The target is a VOC family protein from Streptomyces.

Target sequence: MTLLKTYARLWTDDLDRTLPLLEELTGEQPHLRLAFEEIALAAIGDFLVIAGPAEERARYGHASATVVVDDLAALQATLRSAGATITTPETGGPTGRYLYARHVGGAEIEYVEWTPDLVRRIIRP

Starting nanobody, numbered sequentially along its chain: QVQLVESGGGMVQPGGSLRLSCAASGFTFGDELMSWVRRAPGKGPEWVSTIGDGSDYTSYAESVEGRFTISRDNAKNTLYLQMNSLKPEDTALYYCAKLEVVFSRPFPDYWGQGTQVTVSS

Computed backbone of the complex, before any changes:
Amino acid sequence: MTLLKTYARLWTDDLDRTLPLLEELTGEQPHLRLAFEEIALAAIGDFLVIAGPAEERARYGHASATVVVDDLAALQATLRSAGATITTPETGGPTGRYLYARHVGGAEIEYVEWTPDLVRRIIRP
Amino acid sequence: QVQLVESGGGMVQPGGSLRLSCAASGFTFGDELMSWVRRAPGKGPEWVSTIGDGSDYTSYAESVEGRFTISRDNAKNTLYLQMNSLKPEDTALYYCAKLEVVFSRPFPDYWGQGTQVTVSS
């Protein structure tokens, strides 16, 4: 089980206002974009930008990071052995399967196992 | 240019079935992860289902799991959604989408006009 990529989460009401600075700072364009309900997501560099109305994006404000792993089941077993709490069980999503866990000490993180296609394109091109 | 053209929607009674199609052009369809997304009246887009480039990976929103089946025919550049046991809450405008892995673009540019599904008695 390997951590493949870690994203710091950023929240905004408007992707178009937020992305230009991140493009300048990282020297990159977004490598993944997705819309889900009233939320738009953009991954750029090591940032995951979560955009939408304040009420909608607040649903994602509890977790500080999104971490891509190669084996979500093995990760979950490790987290439970370490005393972490699974706050959202393994669930299917548009990019793969994910869960949320609260670590000992209180930090909450989303863990995602991306589809093999996305791993090939973004992690191991 | 990327084009995605949805079809197969219509009006159907609760418990009925429909099969949606999405004709793709302007990109290498067989290399792309594809999704269905729907927009119900007065609501934002809702992810429905995703299929991997080789059809070996599928996933579904909990609200449709067991009732909907996503599939693709890479030789025909076509994505499908078989919808069974339809409920009034499935009423929505359905779009196919490819997951954009490169470049920022205005998000709406990756959706076609959609196909309307209406489930009512």

All structures and effects on binding described here are a prediction model's estimates, presumably reasonable but not measured.

## Mutant 1: Val102Arg

Val102Arg, in CDR3, is predicted to bind better than the starting nanobody, which has no reliable placement on the target. The mutant adopts a defined pose, with Arg102 grazing target Pro30 and His31. Such light contact does not by itself explain the gain. This mutant becomes the working design.

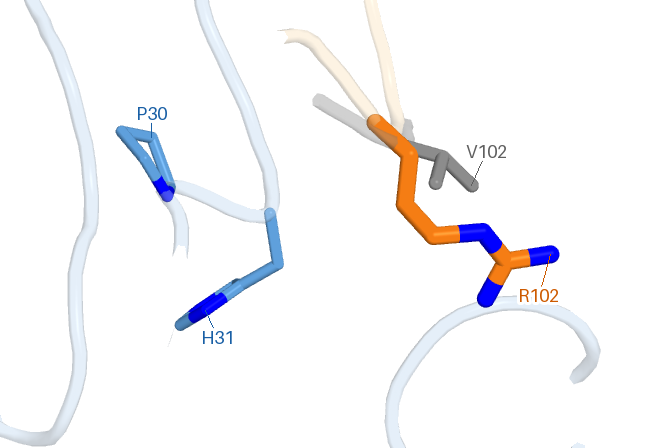
Val102Arg beside target Pro30 and His31, with the old side chain in gray, the new one in orange and target residues in blue. Here and below, any dashes link polar atoms that lie close in one sampled model; some don't hold up in repeat predictions, and the text doesn't count them.

## Mutant 2: Arg102Val and Arg105Ser

Combining the reversion Arg102Val with Arg105Ser, also in CDR3, gives a far poorer predicted binder. In the working design, Arg105 lies against target Leu19 and Pro20 and forms a salt bridge with Glu23. Serine has neither the reach nor the charge for this role, and the mutant has no dependable pose. The reversion alone might account for that, so the importance of Arg105 remains uncertain. Both arginines stay.

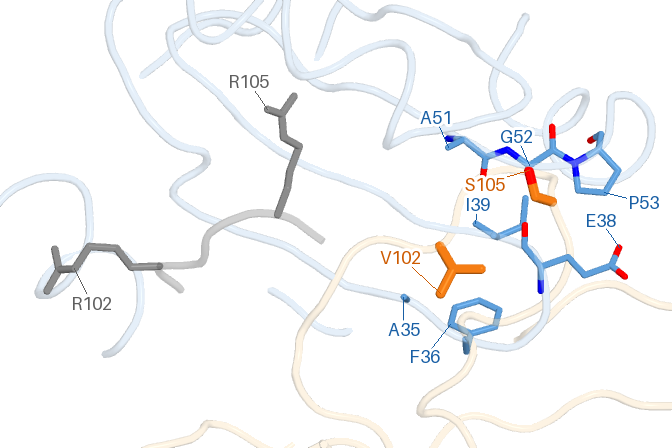
Arg102Val and Arg105Ser laid onto the earlier pose, with target Ala35, Phe36, Glu38, Ile39, Ala51, Gly52 and Pro53.

## Mutant 3: Phe103Leu

Phe103Leu, in CDR3, is predicted to be tolerated. The phenyl ring rests on target Pro30, whereas the smaller leucine only brushes Gln29 and Pro30. Elsewhere, binder Glu100 gains a salt bridge with target Arg33, and binder Tyr57 loses its packing against target Pro116. These changes may offset one another, and the mutation is not kept.

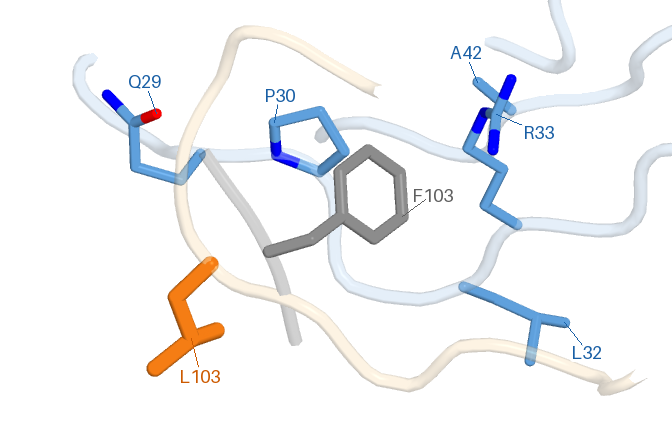
Phe103Leu with target Gln29, Pro30, Leu32, Arg33 and Ala42.

## Mutant 4: Ser35Phe

With Ser35Phe in CDR1, the nanobody is predicted to bind far better. Serine scarcely reaches target Pro94, while phenylalanine packs against both Pro94 and Leu34. Covering these nonpolar side chains with a ring probably outweighs the accompanying loss of contact between binder Leu99 and target Leu118. Phe35 joins the working design.

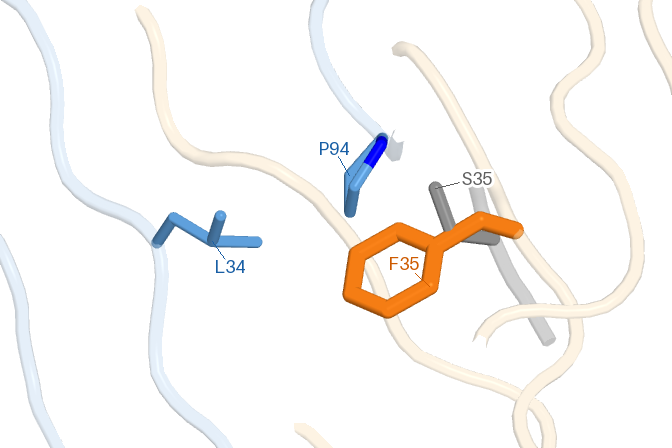
Ser35Phe with target Leu34 and Pro94.

## Mutant 5: Phe107Tyr

The CDR3 mutant Phe107Tyr is predicted to bind about as well as the working design. Tyrosine keeps the ring's contacts with target Leu19 and Arg33, adds Leu15 and Asp16, and hydrogen-bonds to Glu23. A hydroxyl must trade bonds with water for those it makes at an interface, which may be why the extra contacts bring no clear benefit. Phe107 is retained.

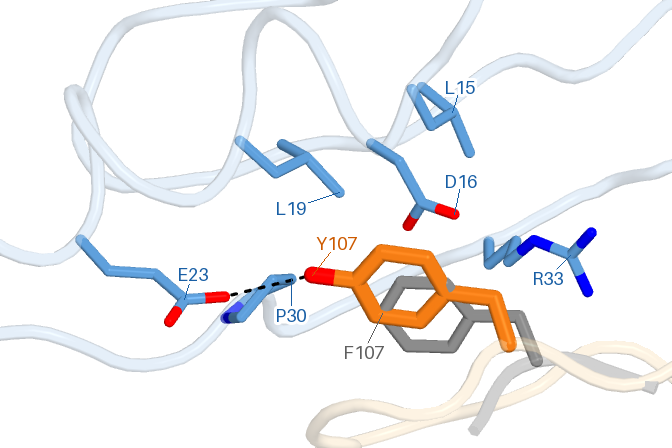
Phe107Tyr among target Leu15, Asp16, Leu19, Glu23, Pro30 and Arg33.

## Mutant 6: Val101Leu and Arg102Gly

Together, Val101Leu and Arg102Gly in CDR3 are predicted to be neutral. Valine packs against target Arg121 and Ile122, and leucine against Arg121 alone. Position 102 only skims the target as either arginine or glycine, suggesting that its side chain is dispensable in this pose. Binder Leu99 takes over from Leu33 in contacting target Leu118, while binder Phe103 leaves target His31. Neither mutation is adopted.

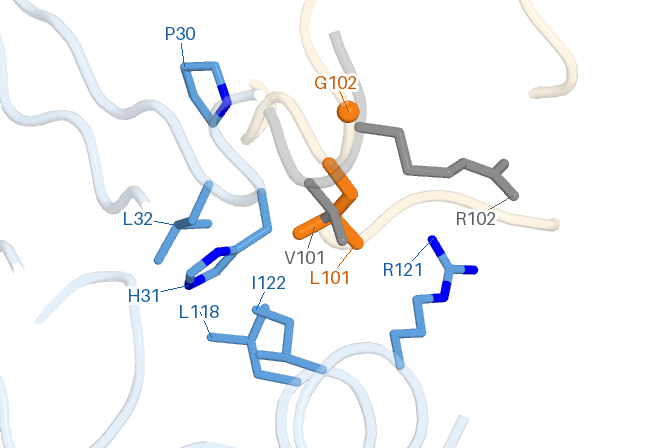
Val101Leu and Arg102Gly with target Pro30, His31, Leu32, Leu118, Arg121 and Ile122.

## Mutant 7: Phe35Tyr

Phe35Tyr, in CDR1, is predicted to be damaging. The ring still meets target Leu34 and Pro94, but binder Val101 loses its packing against target Arg121 and Ile122. The added hydroxyl may fit poorly at this nonpolar patch and unsettle the interface nearby. The working design keeps Phe35.

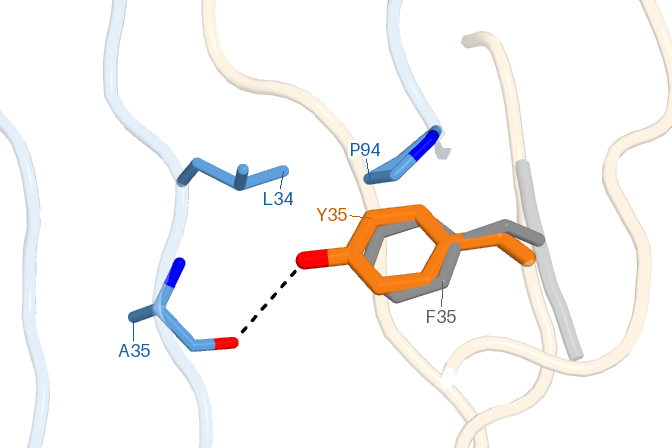
Phe35Tyr with target Leu34, Ala35 and Pro94.

## Mutant 8: Asp31Thr and Asp53Glu

Asp31Thr in CDR1 and Asp53Glu in CDR2 yield a comparable predicted binder. Residue 31 bonds to target Arg121 through its backbone, so threonine can serve equally well. Glu53 preserves a backbone hydrogen bond to target Asp117 and a salt bridge with Arg121. It gives up the bridge to Arg120 but also escapes the like charge of Asp117, plausibly an even trade. Both aspartates remain.

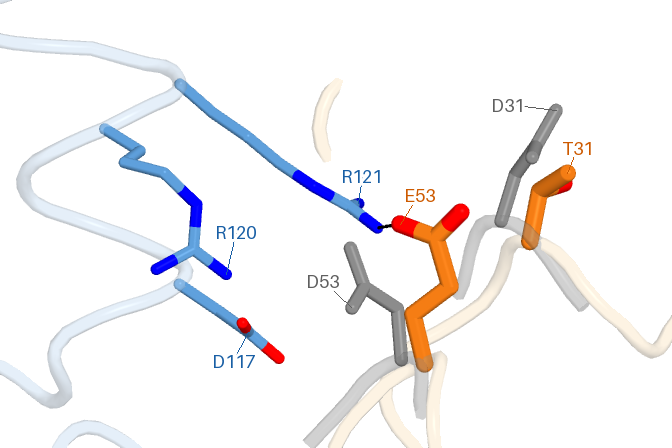
Asp53Glu and Asp31Thr with target Asp117, Arg120 and Arg121.

## Mutant 9: Asp53Lys and Ser59Tyr

The CDR2 pair Asp53Lys and Ser59Tyr is predicted to be severely damaging. Asp53 forms salt bridges with Arg120 and Arg121 on a target helix. Lysine packs against target Asp117 but forfeits both bridges and brings a positive charge near Arg120. Tyr59 reaches target Gly96, Arg97 and Thr115, where serine has no lasting contact, and several framework contacts rearrange. Charge reversal is the likelier cause, although the two mutations are not tested separately. Both are discarded.

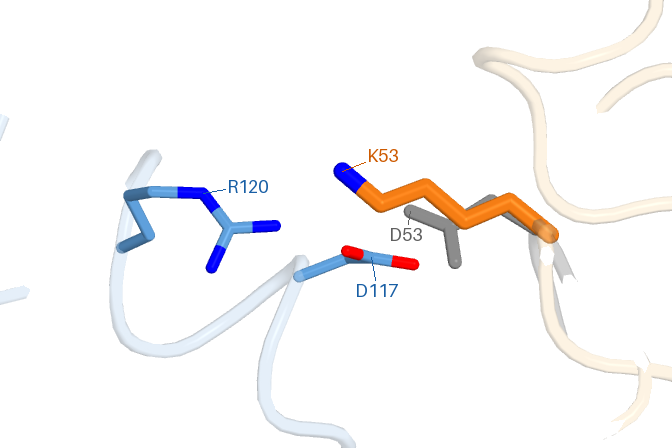
Asp53Lys with target Asp117 and Arg120, the old binder laid onto the new pose.

## Mutant 10: Leu33Thr and Phe103Gly

Leu33Thr in CDR1 with Phe103Gly in CDR3 makes a better predicted binder. Leu33 lies against target Asp117 and Leu118. Threonine instead hydrogen-bonds to Thr115 and Asp117 and adds a backbone bond to Asp117, apparently a good match for this polar start of the helix. Gly103 gives up the ring's packing along target Pro30 to Arg33, leaving only faint contact with Arg33.

The pose also shifts. Binder Glu32 gains a salt bridge with target Arg121, and framework Trp47 meets target Phe36, while framework Arg39 loses its bridge to target Glu37. Neither mutation can be credited alone, and both are carried forward.

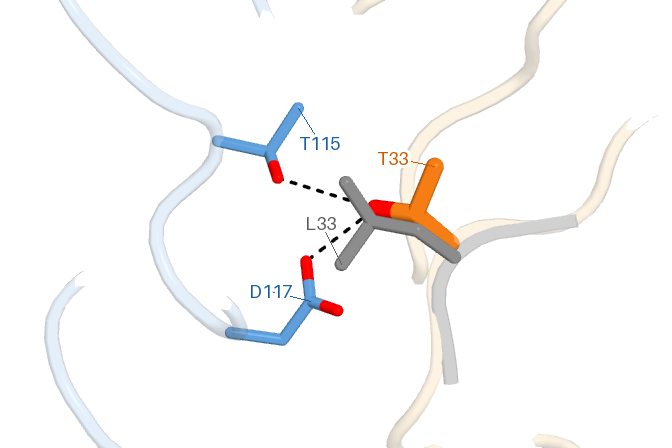
Leu33Thr with target Thr115 and Asp117, the old binder laid onto the new pose.

## Mutant 11: Val101Glu

The CDR3 mutant Val101Glu is predicted to bind worse. Valine sits against target Arg121 and Ile122, whereas glutamate hardly touches Arg121 and forms no salt bridge despite its opposite charge. Its neighbor Arg102 also loses its hold on target His31 and the Arg121 backbone. Nonpolar packing seems more valuable here than charge, and Val101 stays.

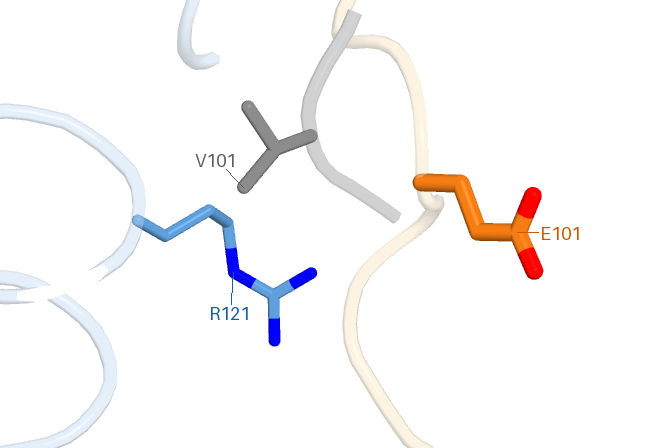
Val101Glu with target Arg121, the old binder laid onto the new pose.

## Mutant 12: Val101Gln

Val101Gln gives a much poorer predicted binder. Glutamine keeps contact with target Arg121 but not Ile122, and binder Arg102 loses the same interactions as before. Since an uncharged amide also does harm, while leucine is tolerated in an earlier double mutant, polarity is the probable difficulty. The contacts do not explain why glutamine costs more than glutamate. Valine is again retained.

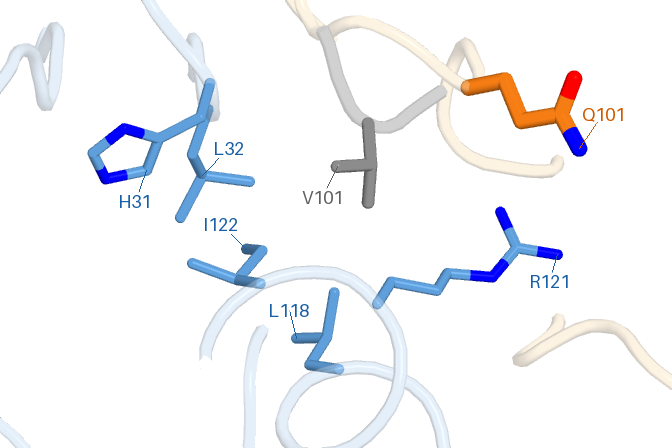
Val101Gln with target His31, Leu32, Leu118, Arg121 and Ile122.

## Mutant 13: Phe35Ser

The CDR1 reversion Phe35Ser is predicted to be highly damaging. Phe35 rests on target Pro94, and serine makes no persistent contact in its place. Binder Phe107 also loses its backbone hydrogen bonds with Arg33 and Ala35 of a target strand. Bulk near Pro94 may therefore help hold CDR3 against that strand. The reversion is rejected.

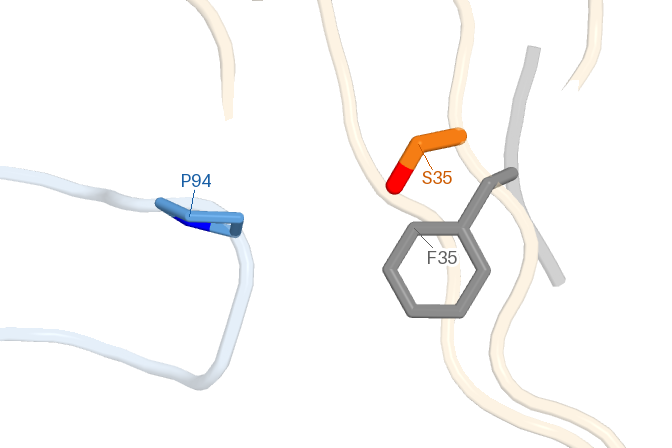
Phe35Ser with target Pro94.

## Mutant 14: Arg102Lys

With Arg102Lys in CDR3, the design is predicted to bind worse. Both residues pair backbone to backbone with target His31, but only arginine also packs against His31 and hydrogen-bonds to the backbone of target Arg121. The bond from binder Thr33 to target Thr115 disappears too. In the shifted pose, the broad guanidinium group appears to offer something that charge alone cannot, and Arg102 is kept.

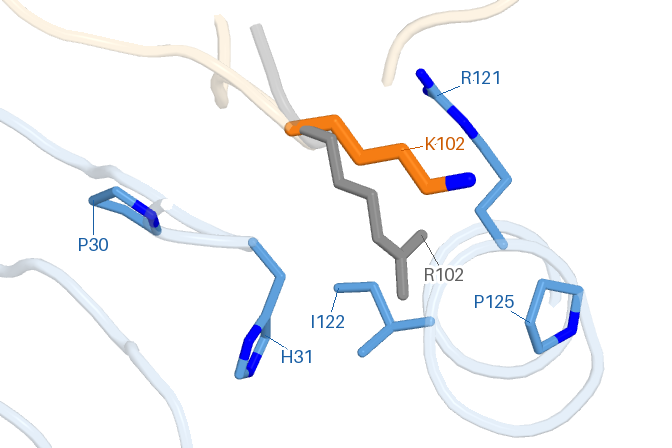
Arg102Lys with target Pro30, His31, Arg121, Ile122 and Pro125.

## Mutant 15: Phe35Ser and Leu99Phe

Phe35Ser in CDR1 combined with Leu99Phe in CDR3 is predicted to be advantageous. Leu99 packs against target Leu32 and Leu118. Phe99 keeps both and extends to Leu34, Pro94 and Thr95, though it lacks leucine's backbone bond to Arg121. Ser35 merely grazes Pro94, and binder Arg102 gains a hydrogen bond to the backbone of target Ile122.

Because Phe35Ser alone is so costly, the rescue can be assigned to Phe99. Its ring seems to cover the same nonpolar patch from a different loop. Both mutations enter the working design.

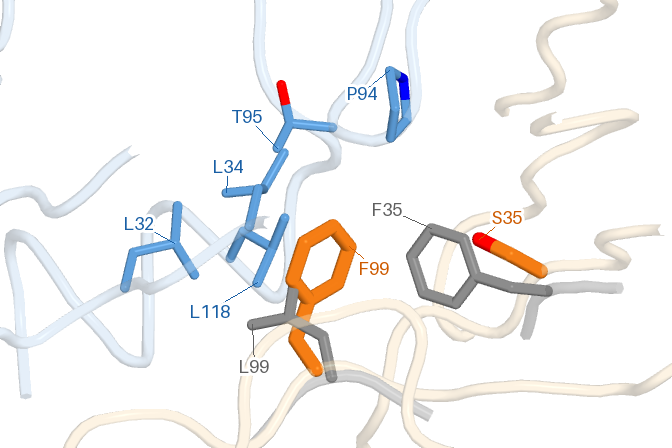
Leu99Phe and Phe35Ser with target Leu32, Leu34, Pro94, Thr95 and Leu118.

## Mutant 16: Arg102Lys

In this new background, Arg102Lys is predicted to bind far worse. Arginine now links target His31 with the backbones of Arg121 and Ile122, whereas lysine holds no stable contact. Binder Tyr57 also loses its hydrogen bonds to the backbones of target Arg97 and Glu113. The larger penalty may reflect how much more now depends on the arginine, which stays.

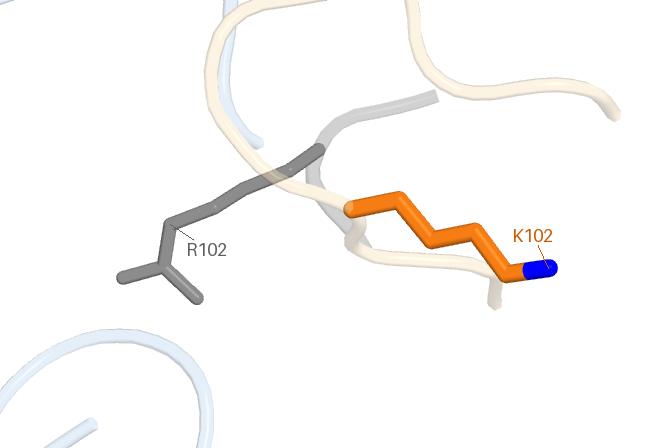
Arg102Lys with the old binder laid onto the new pose and no target residue near enough to draw.

## Mutant 17: Ser55Gly

Ser55Gly, in CDR2, produces a better predicted binder. Neither residue maintains contact with the target, so the effect is presumably indirect. Binder Thr58 gains a backbone hydrogen bond to target Arg97, while binder Ser59 loses its bond to the backbone of target Gly96. Glycine permits backbone angles that are unfavorable for other residues and may let the loop settle more easily. The mutation is kept.

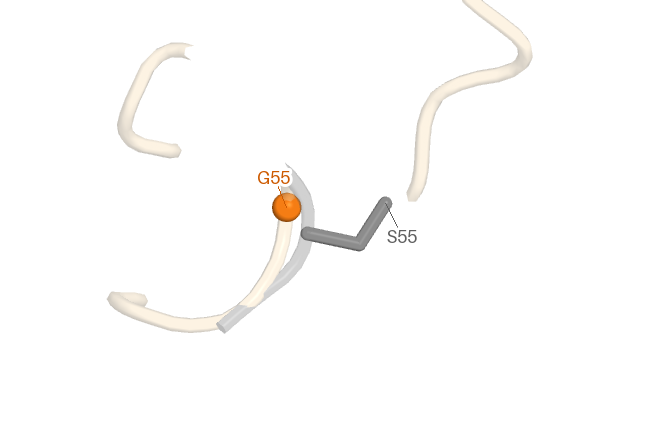
Ser55Gly, with no target residue near enough to draw.

## Mutant 18: Gly52Tyr

Gly52Tyr, also in CDR2, is predicted to be very damaging. Gly52 lies in light contact with target Thr115 and Asp117, and with tyrosine there the nanobody can no longer be placed reliably. There is probably no room for a ring where the loop passes so close to the target. Gly52 remains.

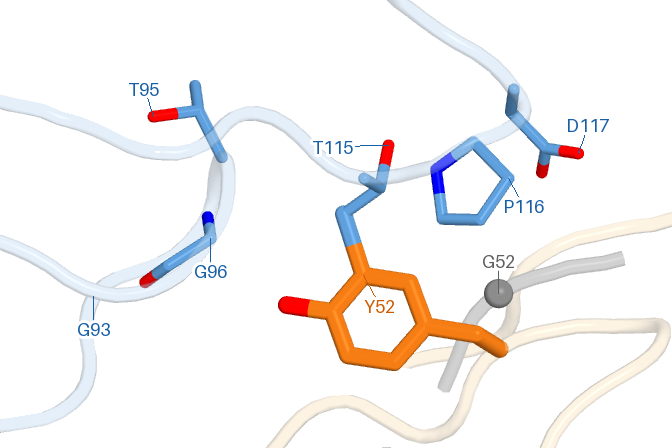
Gly52Tyr with target Gly93, Thr95, Gly96, Thr115, Pro116 and Asp117.

## The final design and what the target favors

The best design is mutant 17, which is predicted to bind far better than the starting nanobody and has a confidently modelled interface. It carries Leu33Thr, Ser55Gly, Leu99Phe, Val102Arg and Phe103Gly, with position 35 back at its original serine.

Final sequence: QVQLVESGGGMVQPGGSLRLSCAASGFTFGDETMSWVRRAPGKGPEWVSTIGDGGDYTSYAESVEGRFTISRDNAKNTLYLQMNSLKPEDTALYYCAKFEVRGSRPFPDYWGQGTQVTVSS

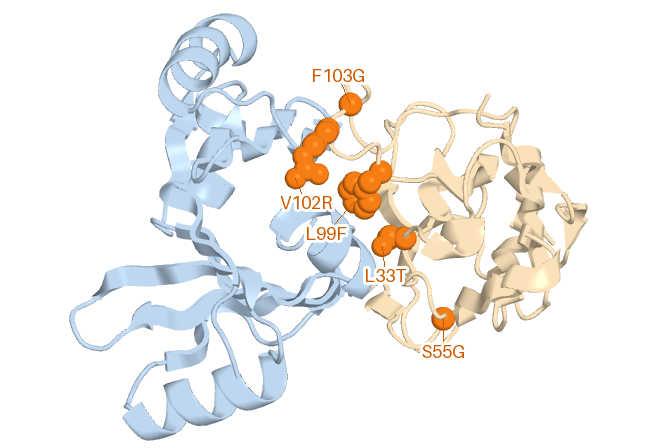
The final complex, with the target in pale blue, the binder in pale orange and side chains that differ from the start as orange spheres.

The predictions favor an aromatic ring on the nonpolar patch around target Leu34 and Pro94. Phenylalanine supplies it from binder position 35 or, better, from 99, where it also reaches target Leu32 and Leu118. Binder Trp47 and Phe107 add packing against target Phe36 and Pro94, and the Phe107 backbone pairs with the target strand at Arg33 and Ala35.

Along the target helix, the favored binder mixes polar and nonpolar contacts. Thr33 hydrogen-bonds to target Thr115 and Asp117, and acidic residues at 32 and 53 pair with target Arg121 and Arg120, respectively. A nonpolar residue at 101 packs against the helix, while Arg102 ties its backbone to target His31. In CDR2, Tyr57 bonds to the backbones of target Arg97 and Glu113, and glycine is preferred at 52 and 55.

The predictions argue against leaving the Pro94 patch without a ring, and against tyrosine at 35 or 52, polar residues at 101, lysine at 102 and, less certainly, a positive charge at 53.